User: The target is an EthD domain-containing protein from Hyphomicrobiales: MKAQYAKRIGFLTKREDMTKEHFVQHWRTVHAQLCKKIPGLKRYAINFIDRDVYPNAGYDGFSELWFESKEAHDASFSSPEGKTLLADLPNFTSTICGVIAYEERFIWPADDGLGSEARLDTGH

The starting antibody Fv is: VH: EVQLVESGGGLVQPGGSLRLSCAASGFTFSSHLMNWVRQAPGKGLEWVSWISGRGTRIYYADSVKGRFTISRDNAKNSLSLQMNSLRDEDTAVYYCARNWGRSVLSYMDVWGQGTTVTVSS VL: DIQMTQSPSSVSASVGDRVTITCRASQGIDIFLAWYQQKPGKAPKFLIYAADKLQSGVPSRFSGSGSGTDFTLTISSLQPEDFATYYCLQQYGNSRTFGGGTKVEIK

A model of the two together, with the target as the first chain:
């Protein structure tokens, strides 16, 4: 028996006219902050792909967003906060590819410390 | 004013080749993603291909992949579609269309009048 | 590829009628949907972007709604110049898919 969370994965490529550093900075400091405001979001992570190391990866990074259900995801992205988030994408991305996935955990730490009020933000 | 003018349409036999051109004016051409879209007689719209403003990113519909090549010459404000191995089903009016911006998430806002390609024995 | 199912394929209507056209995507496309109007012998005309935002110069009788997979174009009071074929377009990701079109014709 398991709760079936819906995970949105959003693959992004940077704009042609933007440096890798500016892409990362905008995602961290603007887009991610908008994303934290959408309703129903339970976990959120962003992942950067170094395309100098992986030139054929096709994307510069991907986001992971956890929701209780597909319905919760859909309601979040139709909300005013969700629409604001989506409207920011052209400011730093060229393309996106989004999917809903239902993860299965095989080897998973019992607790990684996320969700604590004491967690530190080390992004910079 | 923003304008797109297609040319190069005509009659060609199956298996033949044809090159379409689209002349752009009234905007900074290299700042806009460009598309080809076609419409067979009596049918709906079918997207064919896009090319990014600098020409570094290109995508094709499966129906034309391997046979058609999109290109742009930003110095001449020109978009092109090289069509090889033409088939009867490629008969259509071909439109060029610009996105309002660089991102594929921007929308096609300006269209040309189209040029007609007829593939017939 | 993302498939777009547009319905109805045609509708007969009178001036002043309310007309509703729907599109359904085979997967979620968030708000990345546009609507186009095309008259015979003409290039398509851009109407609505981001599912519900009117392009400049488009009459307010046109409206769009929806997100995710289900989208609607509404013409609140049909005018003579609105008899045309309407297409939705998804533009999520790298490919583009038009719906099959809806011909709005005089009753």
């Amino acid at each position: 028996m398991k709760a079936q969370y819906a995970k949105r994965i959003g693959f992004l490529t940077k704009r042609e006219d933007m440096t890798k550093e500016h892409f990362v900075q905008h995602w961290r400091t603007v887009h991610a902050q908008l994303c934290k405001k959408i309703p129903g979001l339970k976990r959120y992570a962003i992942n950067f792909i170094d395309r100098d190391v992986y030139p054929n990866a096709g994307y510069d990074g991907f986001s992971e967003l956890w929701f209780e259900s597909k319905e919760a995801h859909d309601a979040s992205f139709s909300s005013p906060e969700g629409k604001t988030l989506l409207a920011d994408l052209p400011n730093f991305t060229s393309t996106i590819c989004g999917v809903i996935a239902y993860e299965e955990r095989f080897i998973w730490p019992a607790d990684d410390g996320l969700g604590s009020e004491a967690r530190l933000d080390t992004g910079h | 004013e923003v304008q797109l003018v297609e040319s190069g349409g005509g009659l060609v036999q199956p298996g033949g080749s044809l090159r379409l051109s689209c002349a752009a004016s009234g905007f900074t051409f290299s700042s806009h993603l460009m598309n080809w879209v076609r419409q067979a007689p009596g049918k709906g719209l079918e997207w064919v291909s896009w090319i990014s403003g600098r020409g570094t990113r290109i995508y094709y519909a499966d129906s034309v992949k391997g046979r058609f090549t999109i290109s742009r010459d930003n110095a001449k404000n020109s978009l092109s579609l090289q069509m090889n191995s033409l088939r009867d089903e490629d008969t259509a009016v071909y439109y060029c269309a610009r996105n309002w911006g660089r991102s594929v998430l921007s929308y096609m806002d300006v269209w040309g009048q189209g040029t007609t390609v007829t593939v017939s024995s | 590829d993302i498939q777009m199912t547009q319905s109805p394929s045609s509708v007969s209507a009178s001036v002043g009628d309310r007309v509703t056209i729907t599109c359904r995507a085979s997967q979620g496309i968030d708000i990345f949907l546009a609507w186009y109007q095309q008259k015979p012998g003409k290039a398509p005309k851009f109407l609505i972007y981001a599912a519900d935002k009117l392009q400049s110069g488009v009459p307010s009788r046109f409206s769009g709604s929806g997100s995710g997979t289900d989208f609607t174009l509404t013409i609140s009071s049909l005018q003579p110049e609105d008899f045309a074929t309407y297409y939705c377009l998804q533009q999520y990701g790298n490919s583009r898919t038009f719906g099959g079109g809806t011909k709005v014709e005089i009753k």

Where do they meet?

Expert: Numbering each chain sequentially, the site spans the target's loop around E16, a helical patch at L86, L89 and P90, and strand residues R8 and S94 to G98. All structures and outcomes here are computed, not measured.

User: Heavy R102 forms a salt bridge with target D17, near target R15. What does R to G at position 102 do to the interaction?

Expert: It loosens the predicted interaction. No reliable pose emerges, but losing the bridge probably outweighs relieving any repulsion from R15.

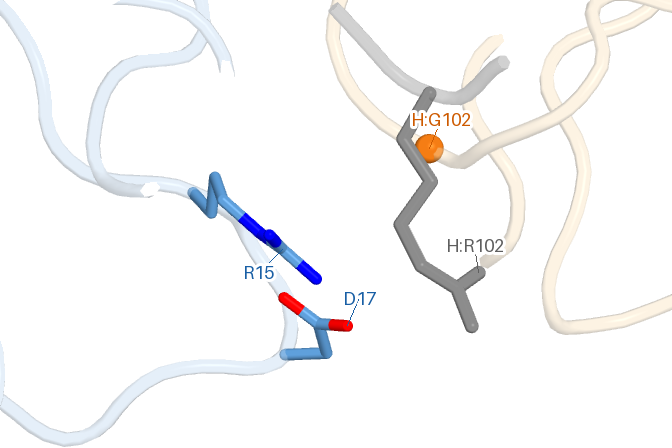
Heavy R to G at position 102, old side chain gray and new orange, with target R15 and D17 in blue. Dashes in these pictures mark polar contacts in a single prediction; the text goes by what most predictions agree on, which may be fewer bonds.

User: Heavy S52 hydrogen-bonds to target E16, heavy R57 to target S94 and T95, and light Y92 to target G98. Would combining heavy S to R at position 52, heavy R to K at position 57 and light Y to F at position 92 be a step backward?

Expert: Yes, predicted binding worsens. The pose is uncertain, and each edit could disrupt hydrogen bonds, so none takes the blame alone.

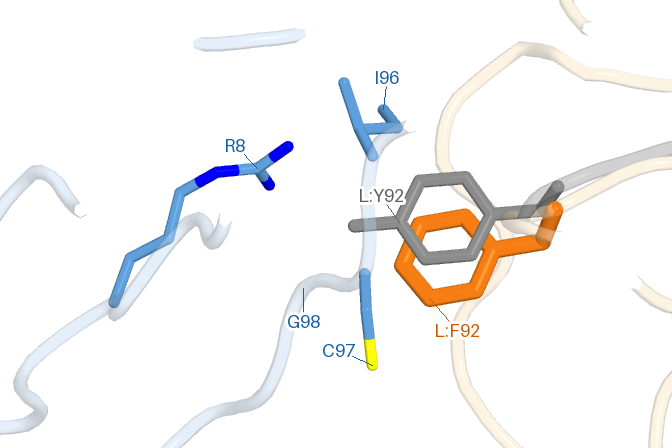
Light Y to F at position 92, overlaid on the earlier pose, with target R8 and I96 to G98.

User: Light Y92 also rests against target I96. Would Y to E at position 92 bind better or worse?

Expert: Worse, in the prediction, with no dependable placement. Glutamate probably replaces aromatic packing with a charge ill suited to that nonpolar neighbor.

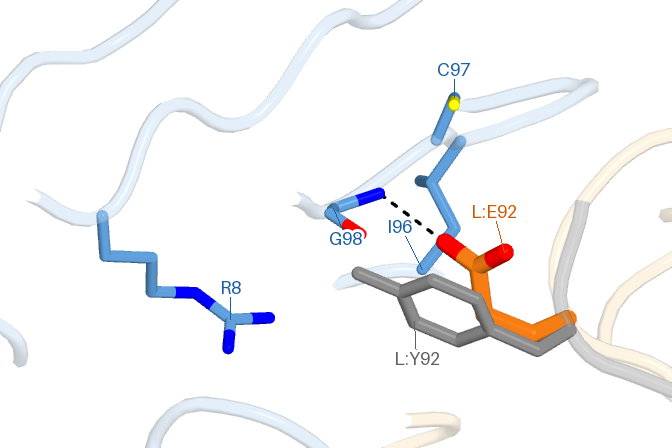
Light Y to E at position 92, with target R8 and I96 to G98.

User: Light G93 grazes target I96. What does G to F at position 93 do?

Expert: It weakens modelled binding. The new contacts are unclear; a ring may not fit so near the target's strand.

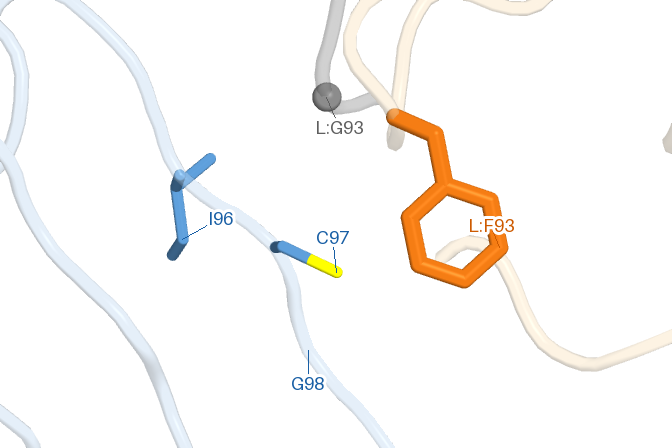
Light G to F at position 93, with target I96 to G98.

User: Light F32 lies against target L86, L89 and I96. Is F to P at position 32 a setback?

Expert: Yes, expected binding drops. No pose is trustworthy, but proline likely covers less of this hydrophobic patch and may distort the loop.

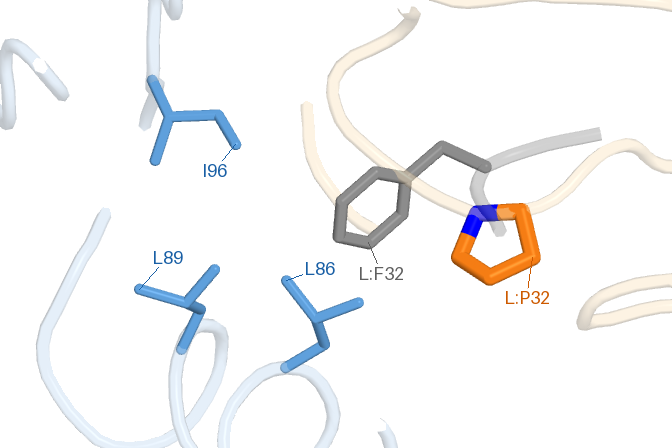
Light F to P at position 32, overlaid on the earlier pose, with target L86, L89 and I96.

User: Heavy S103 touches target P90 and hydrogen-bonds to the T93 backbone; light N94 touches target T95. Is binding better or worse with heavy S to R at position 103, light F to T at position 32 and light N to D at position 94?

Expert: Worse, as computed, and the arrangement is unresolved. Losing light F32's ring is a plausible cause, though nothing isolates it.

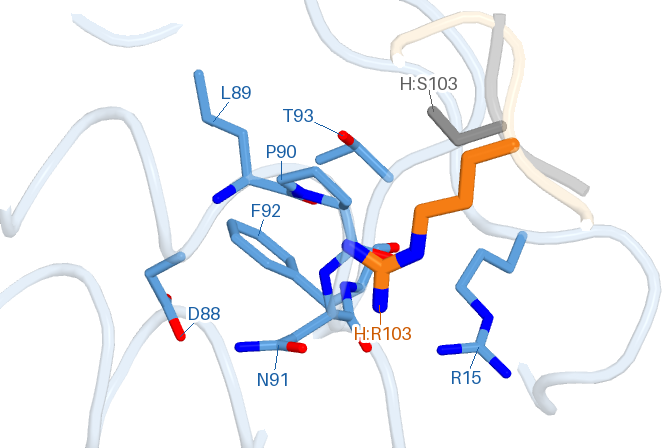
Heavy S to R at position 103, overlaid on the earlier pose, with target R15 and D88 to T93.

User: What does heavy S to K at position 103 do, replacing that same serine?

Expert: Nothing notable; the predicted interaction holds. Lysine touches target P90 and hydrogen-bonds to its backbone and to N91. It also approaches positive target R15, while light D52 loses a salt bridge with target K83, so gains and costs may cancel. The start remains the best design so far.

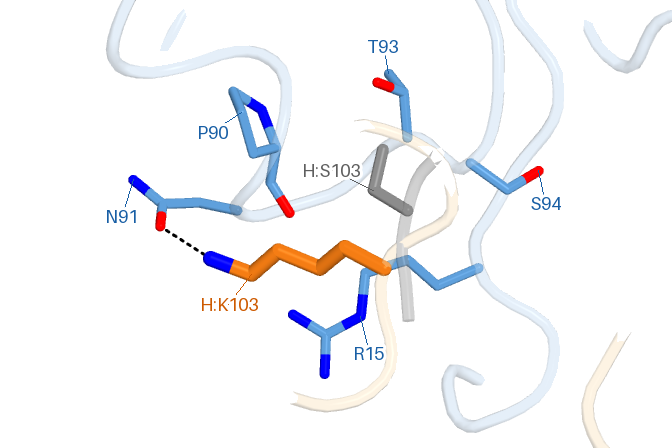
Heavy S to K at position 103, with target R15, P90 and N91.

User: Heavy G53 only brushes target E16. Would G to N at position 53 be a step backward?

Expert: Yes, modelled binding worsens. Without a credible pose, contacts cannot explain why.

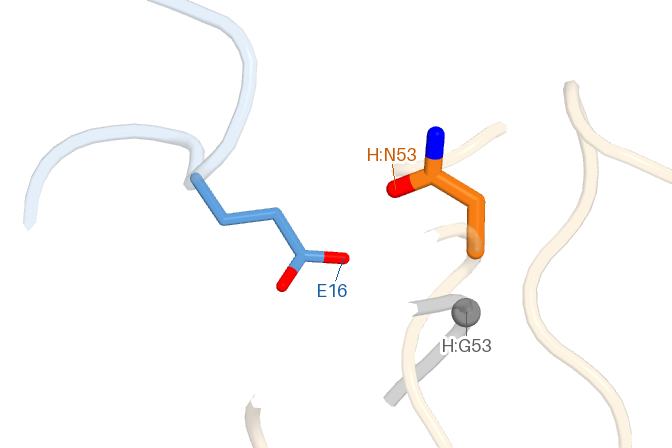
Heavy G to N at position 53, with target E16.

User: Light D30 forms a salt bridge with target R8 and, like light I31, touches target L86. How does a design fare with light D to W at position 30, light I to M at position 31 and heavy S to N at position 103?

Expert: It is predicted to bind worse, with its placement in doubt. Losing the charge pair may contribute, but the edits cannot be separated.

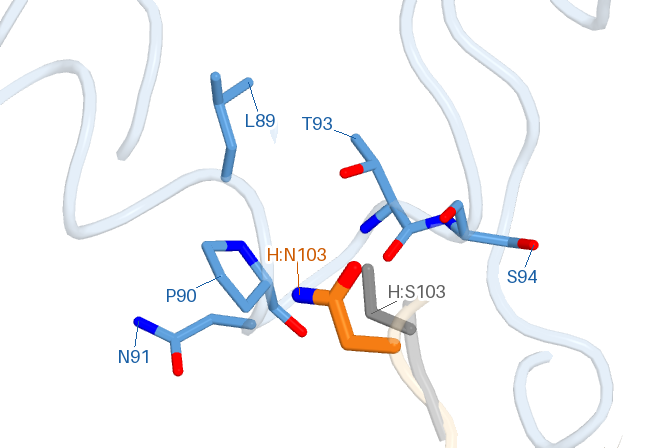
Heavy S to N at position 103, overlaid on the earlier pose, with target P90, T93 and S94.

User: Light N94 sits against target T95. What does N to K at position 94 do?

Expert: It tightens the predicted interaction, giving the best design so far. Lysine still touches T95, so the contacts leave the gain unexplained, though its longer hydrocarbon stem may pack more comfortably.

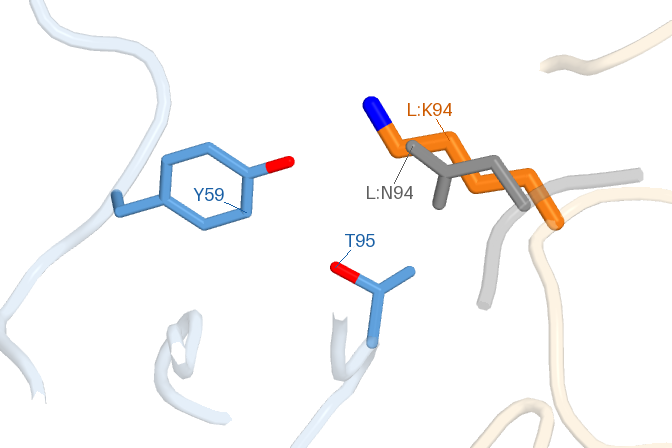
Light N to K at position 94, with target Y59 and T95.

User: Heavy L105 nestles against target L89, P90 and I96. With light K94 kept, is heavy L to M at position 105 a step backward?

Expert: Yes, computed binding worsens. Methionine keeps those partners and adds target T93, but heavy W50 loses contact with target T95, suggesting an unfavorable shift in this setting.

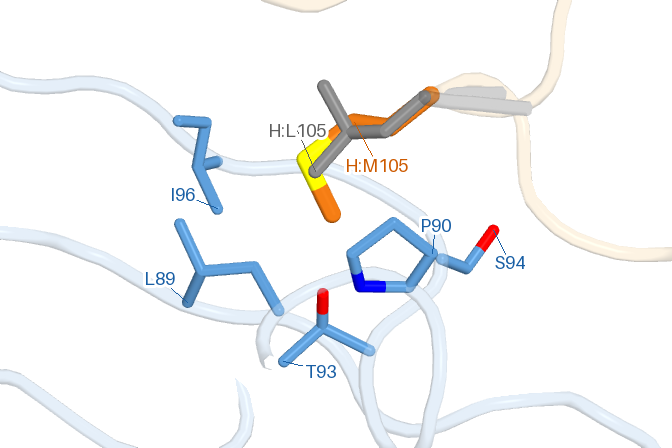
Heavy L to M at position 105, with target L89, P90, T93 and I96.

User: Heavy S103 now hydrogen-bonds to the target backbone at both T93 and S94. Would S to F at position 103 bind better or worse?

Expert: Far worse, by prediction, with no settled pose. Phenylalanine's side chain cannot make those bonds and may crowd target P90.

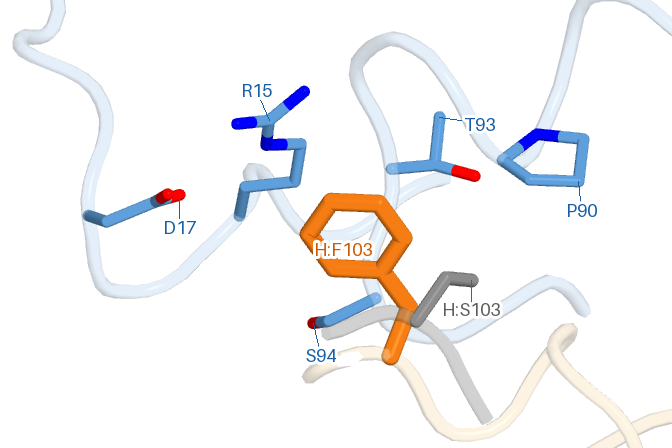
Heavy S to F at position 103, with target P90, T93 and S94.

User: Heavy G53 now hydrogen-bonds through its backbone to target E16. What does G to L at position 53 do?

Expert: It strengthens modelled binding and joins light K94 in the best design so far. Leucine keeps the bond and meets target D17, while heavy T56 gains packing and a backbone hydrogen bond with E16. A snugger fit against this loop probably helps.

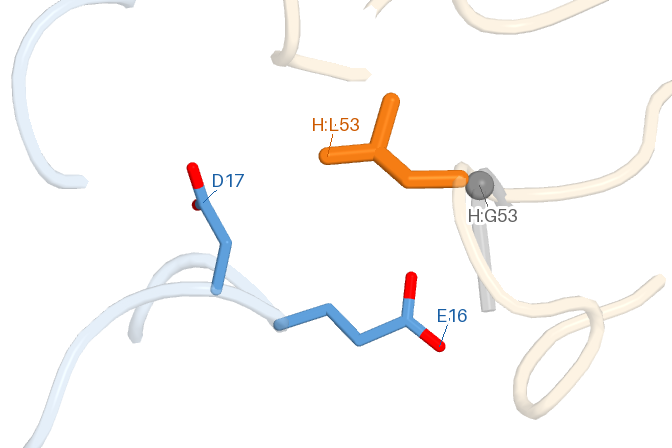
Heavy G to L at position 53, with target E16 and D17.

User: Heavy S103 still contacts target P90, T93 and S94. Is S to G at position 103 a setback?

Expert: Yes, predicted binding falls sharply. The geometry is uncertain; losing the hydroxyl and adding flexibility may unsettle this version of the loop.

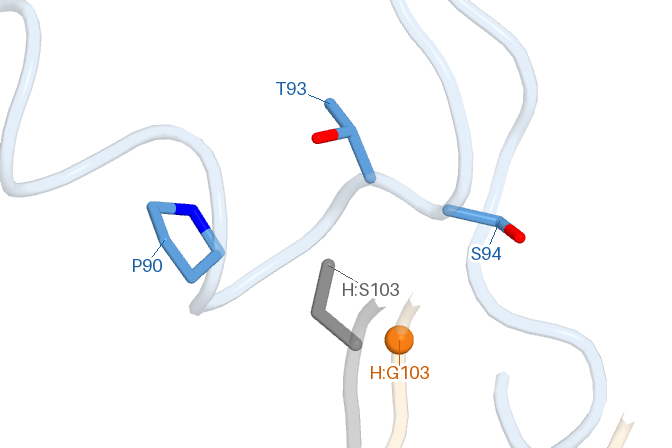
Heavy S to G at position 103, with target P90, T93 and S94.

User: Light Q91 has no consistent target contact, while heavy S103 and L105 both meet target P90. Is binding better or worse with light Q to K at position 91, heavy S to G at position 103 and heavy L to M at position 105?

Expert: Far better, in the prediction, and all three edits stay. Heavy G103 only skims the target, heavy M105 rests on target P90, and light K91 has no steady target partner. Heavy R102 gains packing with P90 and heavy R57 with target E16, while heavy L53 and T56 lose their recently added contacts. Both heavy edits hurt separately, so the loops may be rearranging cooperatively; light K91's own contribution is unknown.

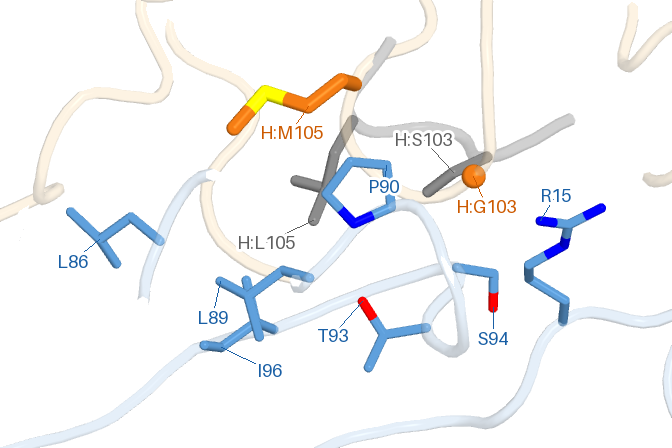
Heavy L to M at position 105 and S to G at position 103, with target R15, L89, P90, T93 and S94.

User: Which design is best overall?

Expert: That one, predicted to bind far better than the start: VH: EVQLVESGGGLVQPGGSLRLSCAASGFTFSSHLMNWVRQAPGKGLEWVSWISLRGTRIYYADSVKGRFTISRDNAKNSLSLQMNSLRDEDTAVYYCARNWGRGVMSYMDVWGQGTTVTVSS VL: DIQMTQSPSSVSASVGDRVTITCRASQGIDIFLAWYQQKPGKAPKFLIYAADKLQSGVPSRFSGSGSGTDFTLTISSLQPEDFATYYCLQKYGKSRTFGGGTKVEIK

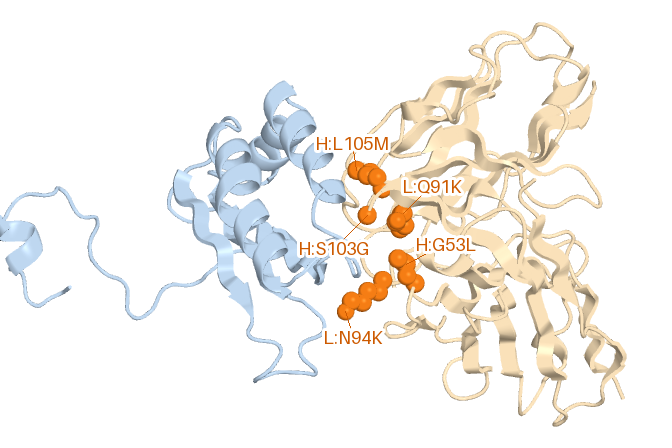
The final complex, target pale blue and binder pale orange, with side chains differing from the start as orange spheres.

User: What does this target want from a binder?

Expert: The predictions favor hydrogen-bond donors around target E16, from heavy S52, R54 and T56, with arginines at heavy 57 and 102. They favor hydrophobic cover across target L86, L89, P90 and I96, from heavy V104 and M105 and light I31, F32 and Y92. In the best design, acidic light D30 pairs with target R8, and light K94 reaches target G58 and Y59.

They prefer leucine to asparagine at heavy 53, and disfavor bulk at light 93 or losing the rings at light 32 and 92. Phenylalanine is disfavored at heavy 103, while heavy G103 and M105 are favored only together, alongside light K91.